Biochemist: The target is a DUF4411 family protein from Eubacteriales: MTKEKFLLDANVFITPYKSYYPFDFAPGFWKQLSPKLTYDEIGVLDIVKDEITKGSDTLSEWIESVENIHIISRKDEDIIKGYTEVVDYLKNSNLYSKRALKAWSMEGIADPWLIAAALAYQYTIITLETATGKITTVCNKPKIPSVGQDLGVKCESLFPFMRKMQFKL

The starting minibinder is: SKAREEFDARQYRKTLAFLQVIIGLLREELRVLKRLRLARQRFAGGDGAAAAEIKRLEKEADEIFEKINREMRPFWAQHDREMAAAQ

A model of the two together, with the target as the first chain:
Amino acid sequence: MTKEKFLLDANVFITPYKSYYPFDFAPGFWKQLSPKLTYDEIGVLDIVKDEITKGSDTLSEWIESVENIHIISRKDEDIIKGYTEVVDYLKNSNLYSKRALKAWSMEGIADPWLIAAALAYQYTIITLETATGKITTVCNKPKIPSVGQDLGVKCESLFPFMRKMQFKL
Amino acid sequence: SKAREEFDARQYRKTLAFLQVIIGLLREELRVLKRLRLARQRFAGGDGAAAAEIKRLEKEADEIFEKINREMRPFWAQHDREMAAAQ
Repeated sequence: MTKEKFLLDANVFITPYKSYYPFDFAPGFWKQLSPKLTYDEIGVLDIVKDEITKGSDTLSEWIESVENIHIISRKDEDIIKGYTEVVDYLKNSNLYSKRALKAWSMEGIADPWLIAAALAYQYTIITLETATGKITTVCNKPKIPSVGQDLGVKCESLFPFMRKMQFKL
Repeated sequence: SKAREEFDARQYRKTLAFLQVIIGLLREELRVLKRLRLARQRFAGGDGAAAAEIKRLEKEADEIFEKINREMRPFWAQHDREMAAAQ
């Protein structure tokens, strides 16, 4: 039985930090998350960690303090193949505009790489993004759950992940 | 307008051509990463001479990836300037 693997989007760190689990109010969330980031089944893409570190704030200091964090490198044959598949999908899709292709082709944008890694290694992506509703015109803003669904990548939000990982706040 | 439509089509073709350059660099990265995987297998199998090849290939892979990053930002910045100038 293959154990489910998770890949964390930056917003599942940043949004809790800025909103409902700030360190001074909810330290228990971060204390429980920290050791889980060392698990083989939980990964953080290098580009996601870079995004968090750029904040140069308490969150940045926290993630830098996690010893043996399970970093997934984009310098990976299968992840790079996955990235080219995501780009080709957006280029050829009738659902997405040139603006959508630009949005996911810019330097430092993690979203296509998250889907690429999930394609390569069967990660479930954990993200606070929500799928676009019914698309009646060409979409300018790709969303991880929407593109993921089209490419066969499973996405879940933070609370289901916390339940699966037995968080107790 | 017809002029705006022609401009937009040219800009889209420039974008696609640029992305082909980036995909080409990613394919080059894949070739280096394959050689790196094989060198690591030889090192793990007892070929200590592979250590120098691993270091060289790691540097090469890093340099290609940095080149990809260096190409993307200025391309999109120039694209945005051209779109704004065509207003």

Structural biologist: All structures and binding changes here are computed, not measured, and reflect how a prediction model judges each variant's interface.

Biochemist: What does F43→L do in the binder's first helix?

Structural biologist: Predicted binding is essentially unchanged. Neither side chain makes lasting contact with the target, so the parent sequence stays.

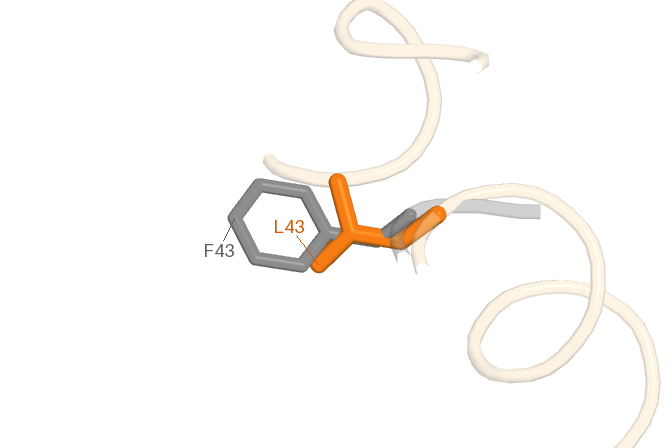
F43→L, with no target residue near enough to draw; close-ups show the old side chain in gray, the new in orange and target residues in blue. Throughout, dashed lines are the polar contacts of just the one model drawn; the text follows the consensus of the predictions, so the two can differ.

Biochemist: And M72→N, in the second helix?

Structural biologist: It ranks about level and is not kept. Methionine rests against the target's E107. Asparagine preserves that contact and adds hydrogen bonds to the backbone of S105 and E107, perhaps only repaying the cost of shedding water.

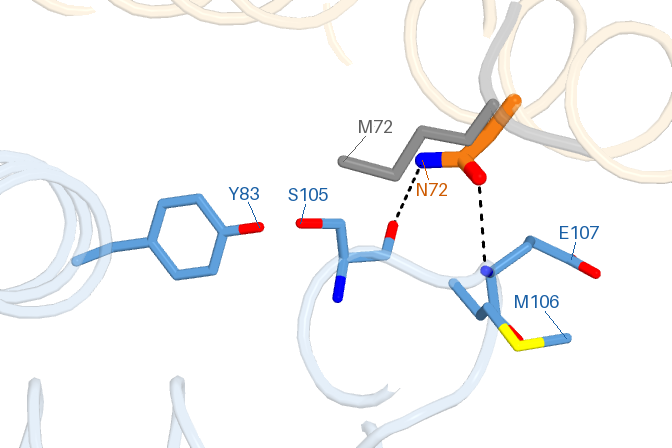
M72→N with target residues Y83, S105, M106 and E107.

Biochemist: How does N69→R fare?

Structural biologist: It comes out behind in the prediction. Asparagine grazes the target's E107, whereas arginine forms a salt bridge with it. The binder's R73 already pairs with that glutamate, so another positive charge may crowd the site.

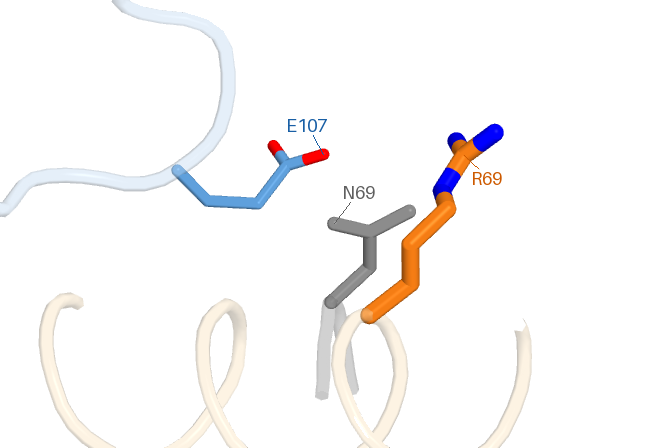
N69→R beside the target's E107.

Biochemist: What about F65→N?

Structural biologist: Computed binding goes down sharply, and the binder can no longer be placed reliably. Phenylalanine lies against the target's R74, K75 and W113. A small polar amide probably cannot replace a ring that covers both tryptophan and the nonpolar stems of charged side chains.

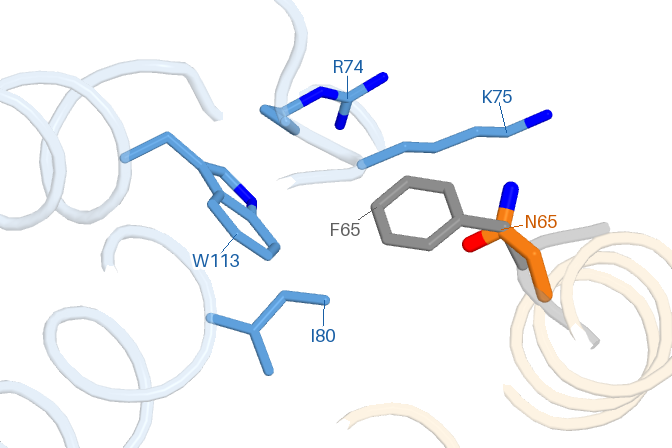
F65→N with target residues R74, K75, I80 and W113.

Biochemist: What happens with Q20→M in the first helix?

Structural biologist: The modelled interface improves, and this mutant becomes the parent sequence. Both side chains merely brush the target's K91, so the contacts do not explain the gain.

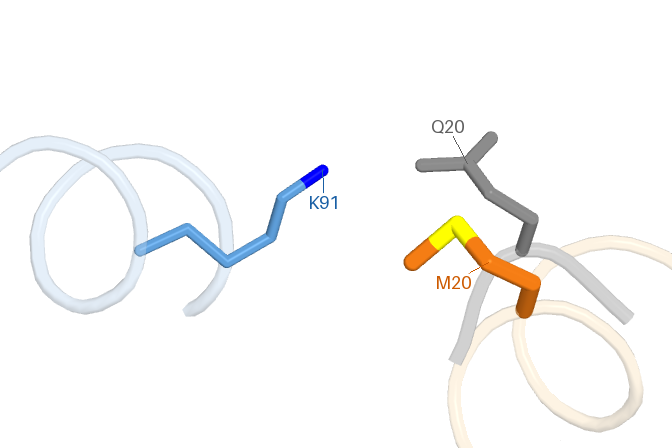
Q20→M near the target's K91.

Biochemist: And H79→T in the second helix?

Structural biologist: That mutant ranks lower. Histidine leans on the target's K102 and hydrogen-bonds to it, while threonine hardly reaches it, suggesting the side chain is too short. The binder's L26 also loses the target's W113, and its R4 approaches the like-charged target R99.

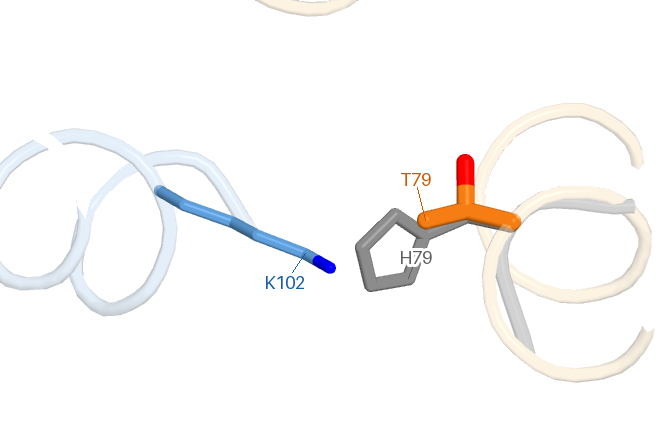
H79→T beside the target's K102.

Biochemist: How does D62→Y compare?

Structural biologist: It is expected to be a much weaker binder, with no dependable docking arrangement. Aspartate forms a salt bridge with the target's K75, which neutral tyrosine cannot supply.

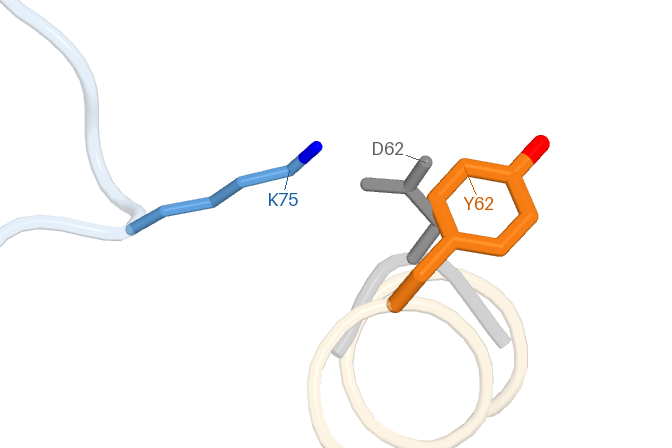
D62→Y with the target's K75.

Biochemist: And D62→Q?

Structural biologist: It falls far behind in the prediction. Glutamine hydrogen-bonds to the target's K75 but lacks the charge. Elsewhere, the binder's I23 gains the target's V87 and its R27 pairs with D88, while its L33 loses D76. Together, the two substitutions suggest that position 62 needs a negative charge.

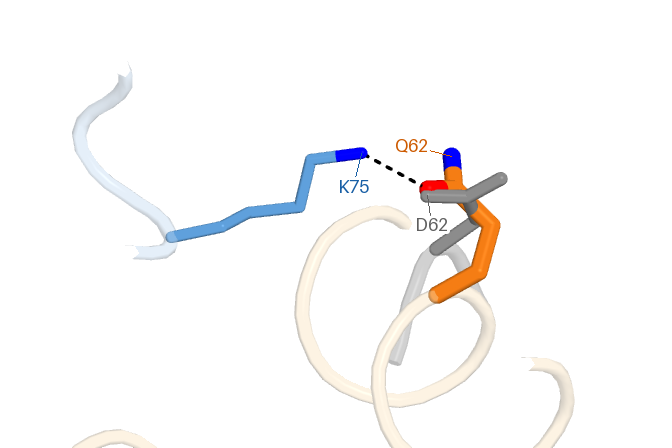
D62→Q with the target's K75.

Biochemist: What comes of combining Y12→D, L33→Y and D62→W?

Structural biologist: The modelled interface deteriorates severely, leaving the binder's position uncertain. In the parent sequence, Y12 contacts the target's K98, L33 sits against K75, D76 and E77, and D62 pairs with K75. Losing that salt bridge could be enough, but the substitutions cannot be separated here.

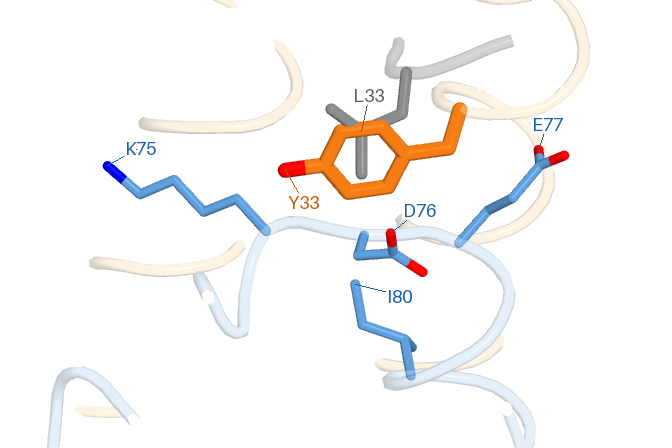
L33→Y with target residues K75, D76, E77 and I80.

Biochemist: What about Y12→G alone?

Structural biologist: Computed binding drops steeply. Tyrosine lies along the target's K98, while glycine makes no persistent contact and may also loosen the first helix. The binder's I23 picks up the target's V87, but its L26 loses W113.

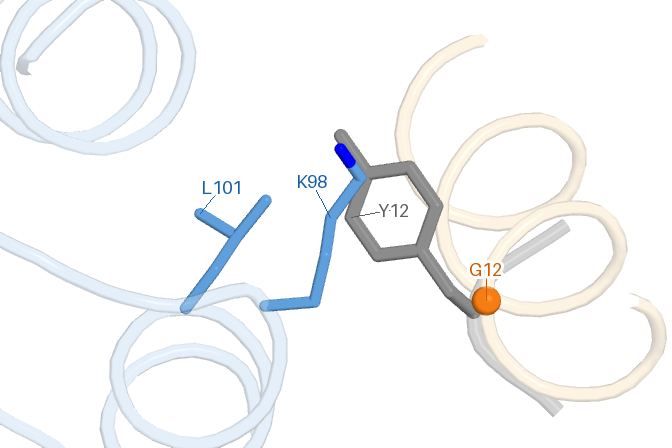
Y12→G with the target's K98 and L101.

Biochemist: And Y12→F?

Structural biologist: It ties with the parent sequence in the prediction and is not adopted. Phenylalanine still rests on the target's K98, suggesting that the ring matters more than the hydroxyl. The binder's I23 gains the target's V87, and its L33 loses K75.

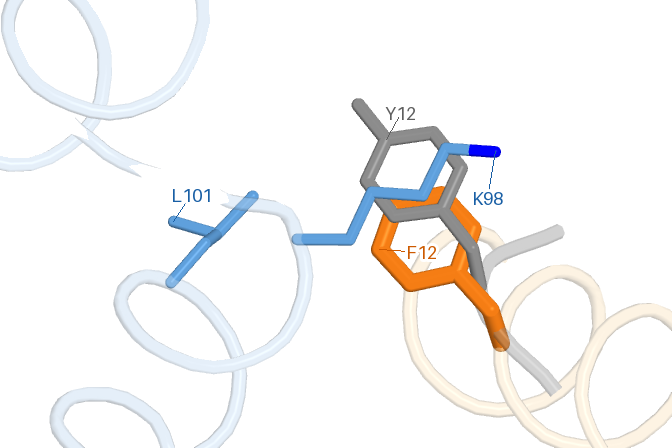
Y12→F with the target's K98 and L101.

Biochemist: How do E29→L and W76→F do together?

Structural biologist: The mutant ranks far lower, and no trustworthy complex emerges. The binder's E29 had contacted the target's I80. Its W76 had covered K102, S105, M106 and E107 and hydrogen-bonded to the S105 backbone. Phenylalanine is smaller and cannot donate that bond, which makes it a plausible cause, though neither substitution is isolated.

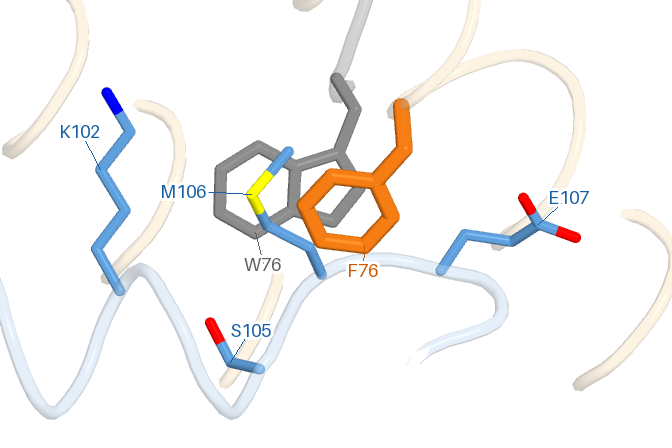
W76→F with target residues K102, S105, M106 and E107.

Biochemist: What does L19→K do?

Structural biologist: Predicted binding goes down a long way, without a credible placement. Leucine nestles against the target's V87 and L101, and burying a charge in that hydrophobic patch is probably costly.

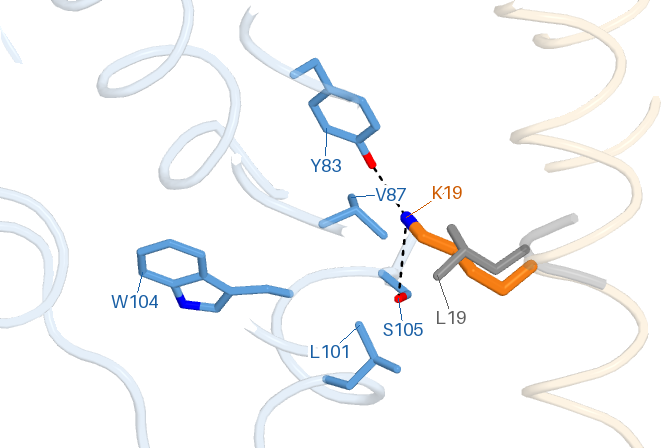
L19→K with target residues Y83, V87, L101, W104 and S105.

Biochemist: And L16→M, a helical turn away?

Structural biologist: This mutant is expected to bind much more weakly, and its docking is unresolved. Leucine sits against the target's K91. That contact does not explain so large an effect from a conservative substitution.

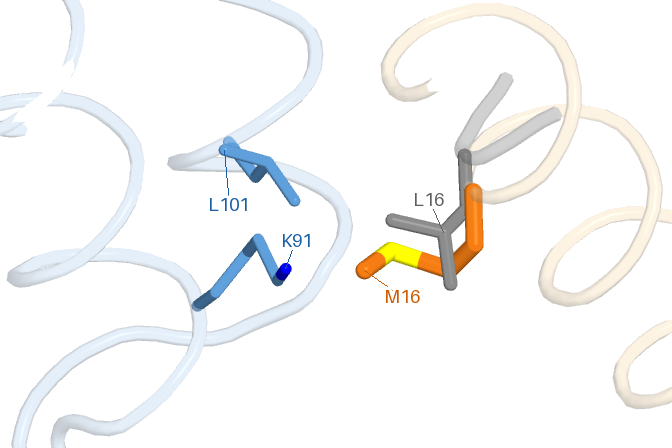
L16→M with the target's K91 and L101.

Biochemist: What happens with L26→E?

Structural biologist: It comes out ahead in the prediction and becomes the parent sequence. Glutamate touches the same target residues as leucine: I80, Y83 and W113. The binder's R27 gains a salt bridge with the target's D88, its I23 shifts from T84 to V87, and its L33 loses K75 and D76. That rearrangement might help, but similar changes accompany D62→Q, so the cause is unclear.

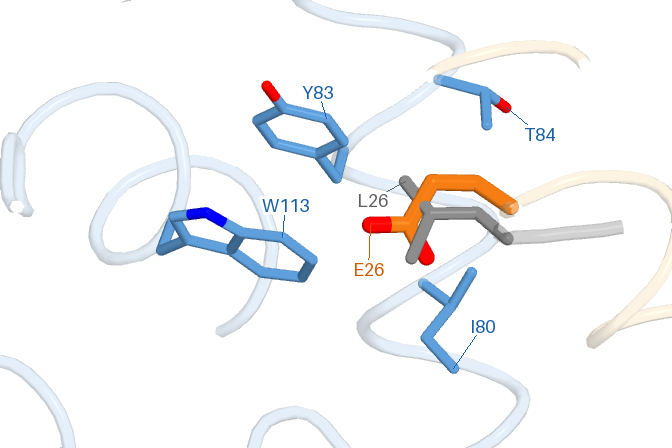
L26→E with target residues I80, Y83, T84 and W113.

Biochemist: How about L16→K, E26→L and M83→E together?

Structural biologist: The mutant ranks higher, and all three are carried forward. In this parent sequence, L16 only skims the target's L101, whereas lysine lies against K91 and hydrogen-bonds to its backbone. The restored L26 contacts the target's Y83 and T84, giving up I80 and W113. The binder's M83 had no regular partner, but glutamate forms a salt bridge with the target's K98.

Elsewhere, the binder's Q11 and T15 gain the target's K98 and L101 respectively, though its R4 nears the like-charged K98 and its R27 loses D88. The new polar bonds may outweigh those costs, but no single substitution can take the credit.

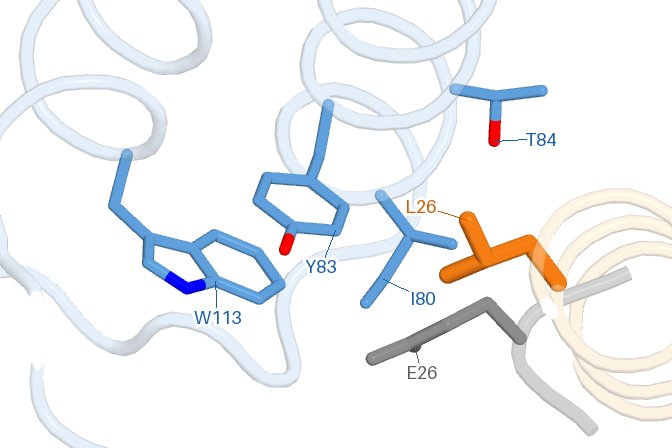
E26→L with target residues I80, Y83, T84 and W113.

Biochemist: And M72→K with H79→F?

Structural biologist: Computed binding goes up, making this the parent sequence. Methionine lay against the target's S105, M106 and E107. Lysine keeps the S105 contact and hydrogen-bonds to its backbone and to the target's Y83. Histidine by now only grazed the target's K98 and K102, while phenylalanine settles onto K98. The binder's T15 replaces its Q11 against that lysine, and its Y12 gains the target's S97. Either substitution, or both, could be responsible.

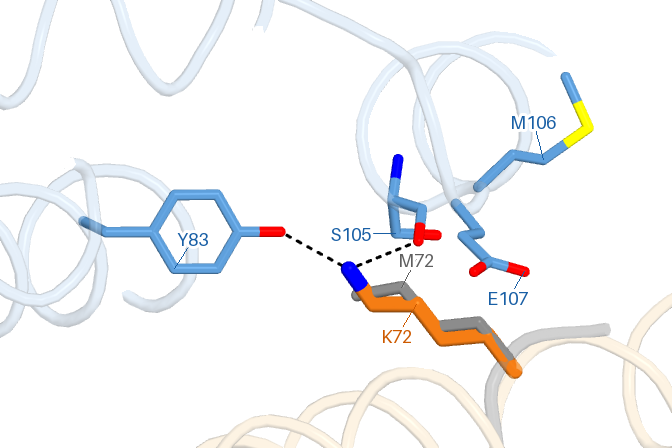
M72→K with target residues Y83, S105, M106 and E107.

Biochemist: Which design is best overall?

Structural biologist: That mutant, which ranks far above the start and has a confidently predicted interface. It carries L16→K, Q20→M, M72→K, H79→F and M83→E: SKAREEFDARQYRKTKAFLMVIIGLLREELRVLKRLRLARQRFAGGDGAAAAEIKRLEKEADEIFEKINREKRPFWAQFDREEAAAQ

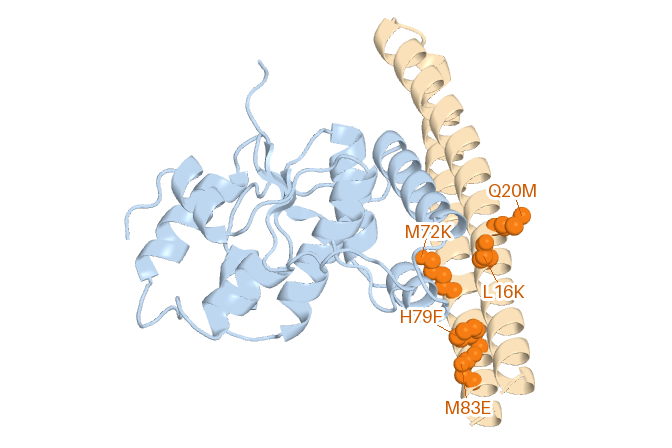
The final complex, with the target pale blue, the binder pale orange and side chains that differ from the start as orange spheres.

Biochemist: What does this target want from a binder?

Structural biologist: The predictions favor nonpolar packing bordered by complementary charges. The clearest preferences are leucine at binder position 19 against the target's V87 and L101, an aromatic ring at 12 against K98, phenylalanine at 65 against R74, K75 and W113, and aspartate at 62 opposite K75.

With less direct evidence, they favor keeping the binder's I23, L30 and L33 along the target helix running from E77 to K91, and its W76 near S105. The best model also pairs binder R37, R73, D80 and E83 with target E77, E107, K102 and K98, respectively. The binder's K16, K72, F79 and E83 are supported only in combination, while M20 helps alone. Position 26 accepts leucine or glutamate, depending on context.

The predictions argue against removing the charge at 62, losing the rings at 12 or 65, or placing lysine at 19, methionine at 16, arginine at 69 or threonine at 79. An added hydrogen bond or salt bridge does not by itself guarantee better predicted binding.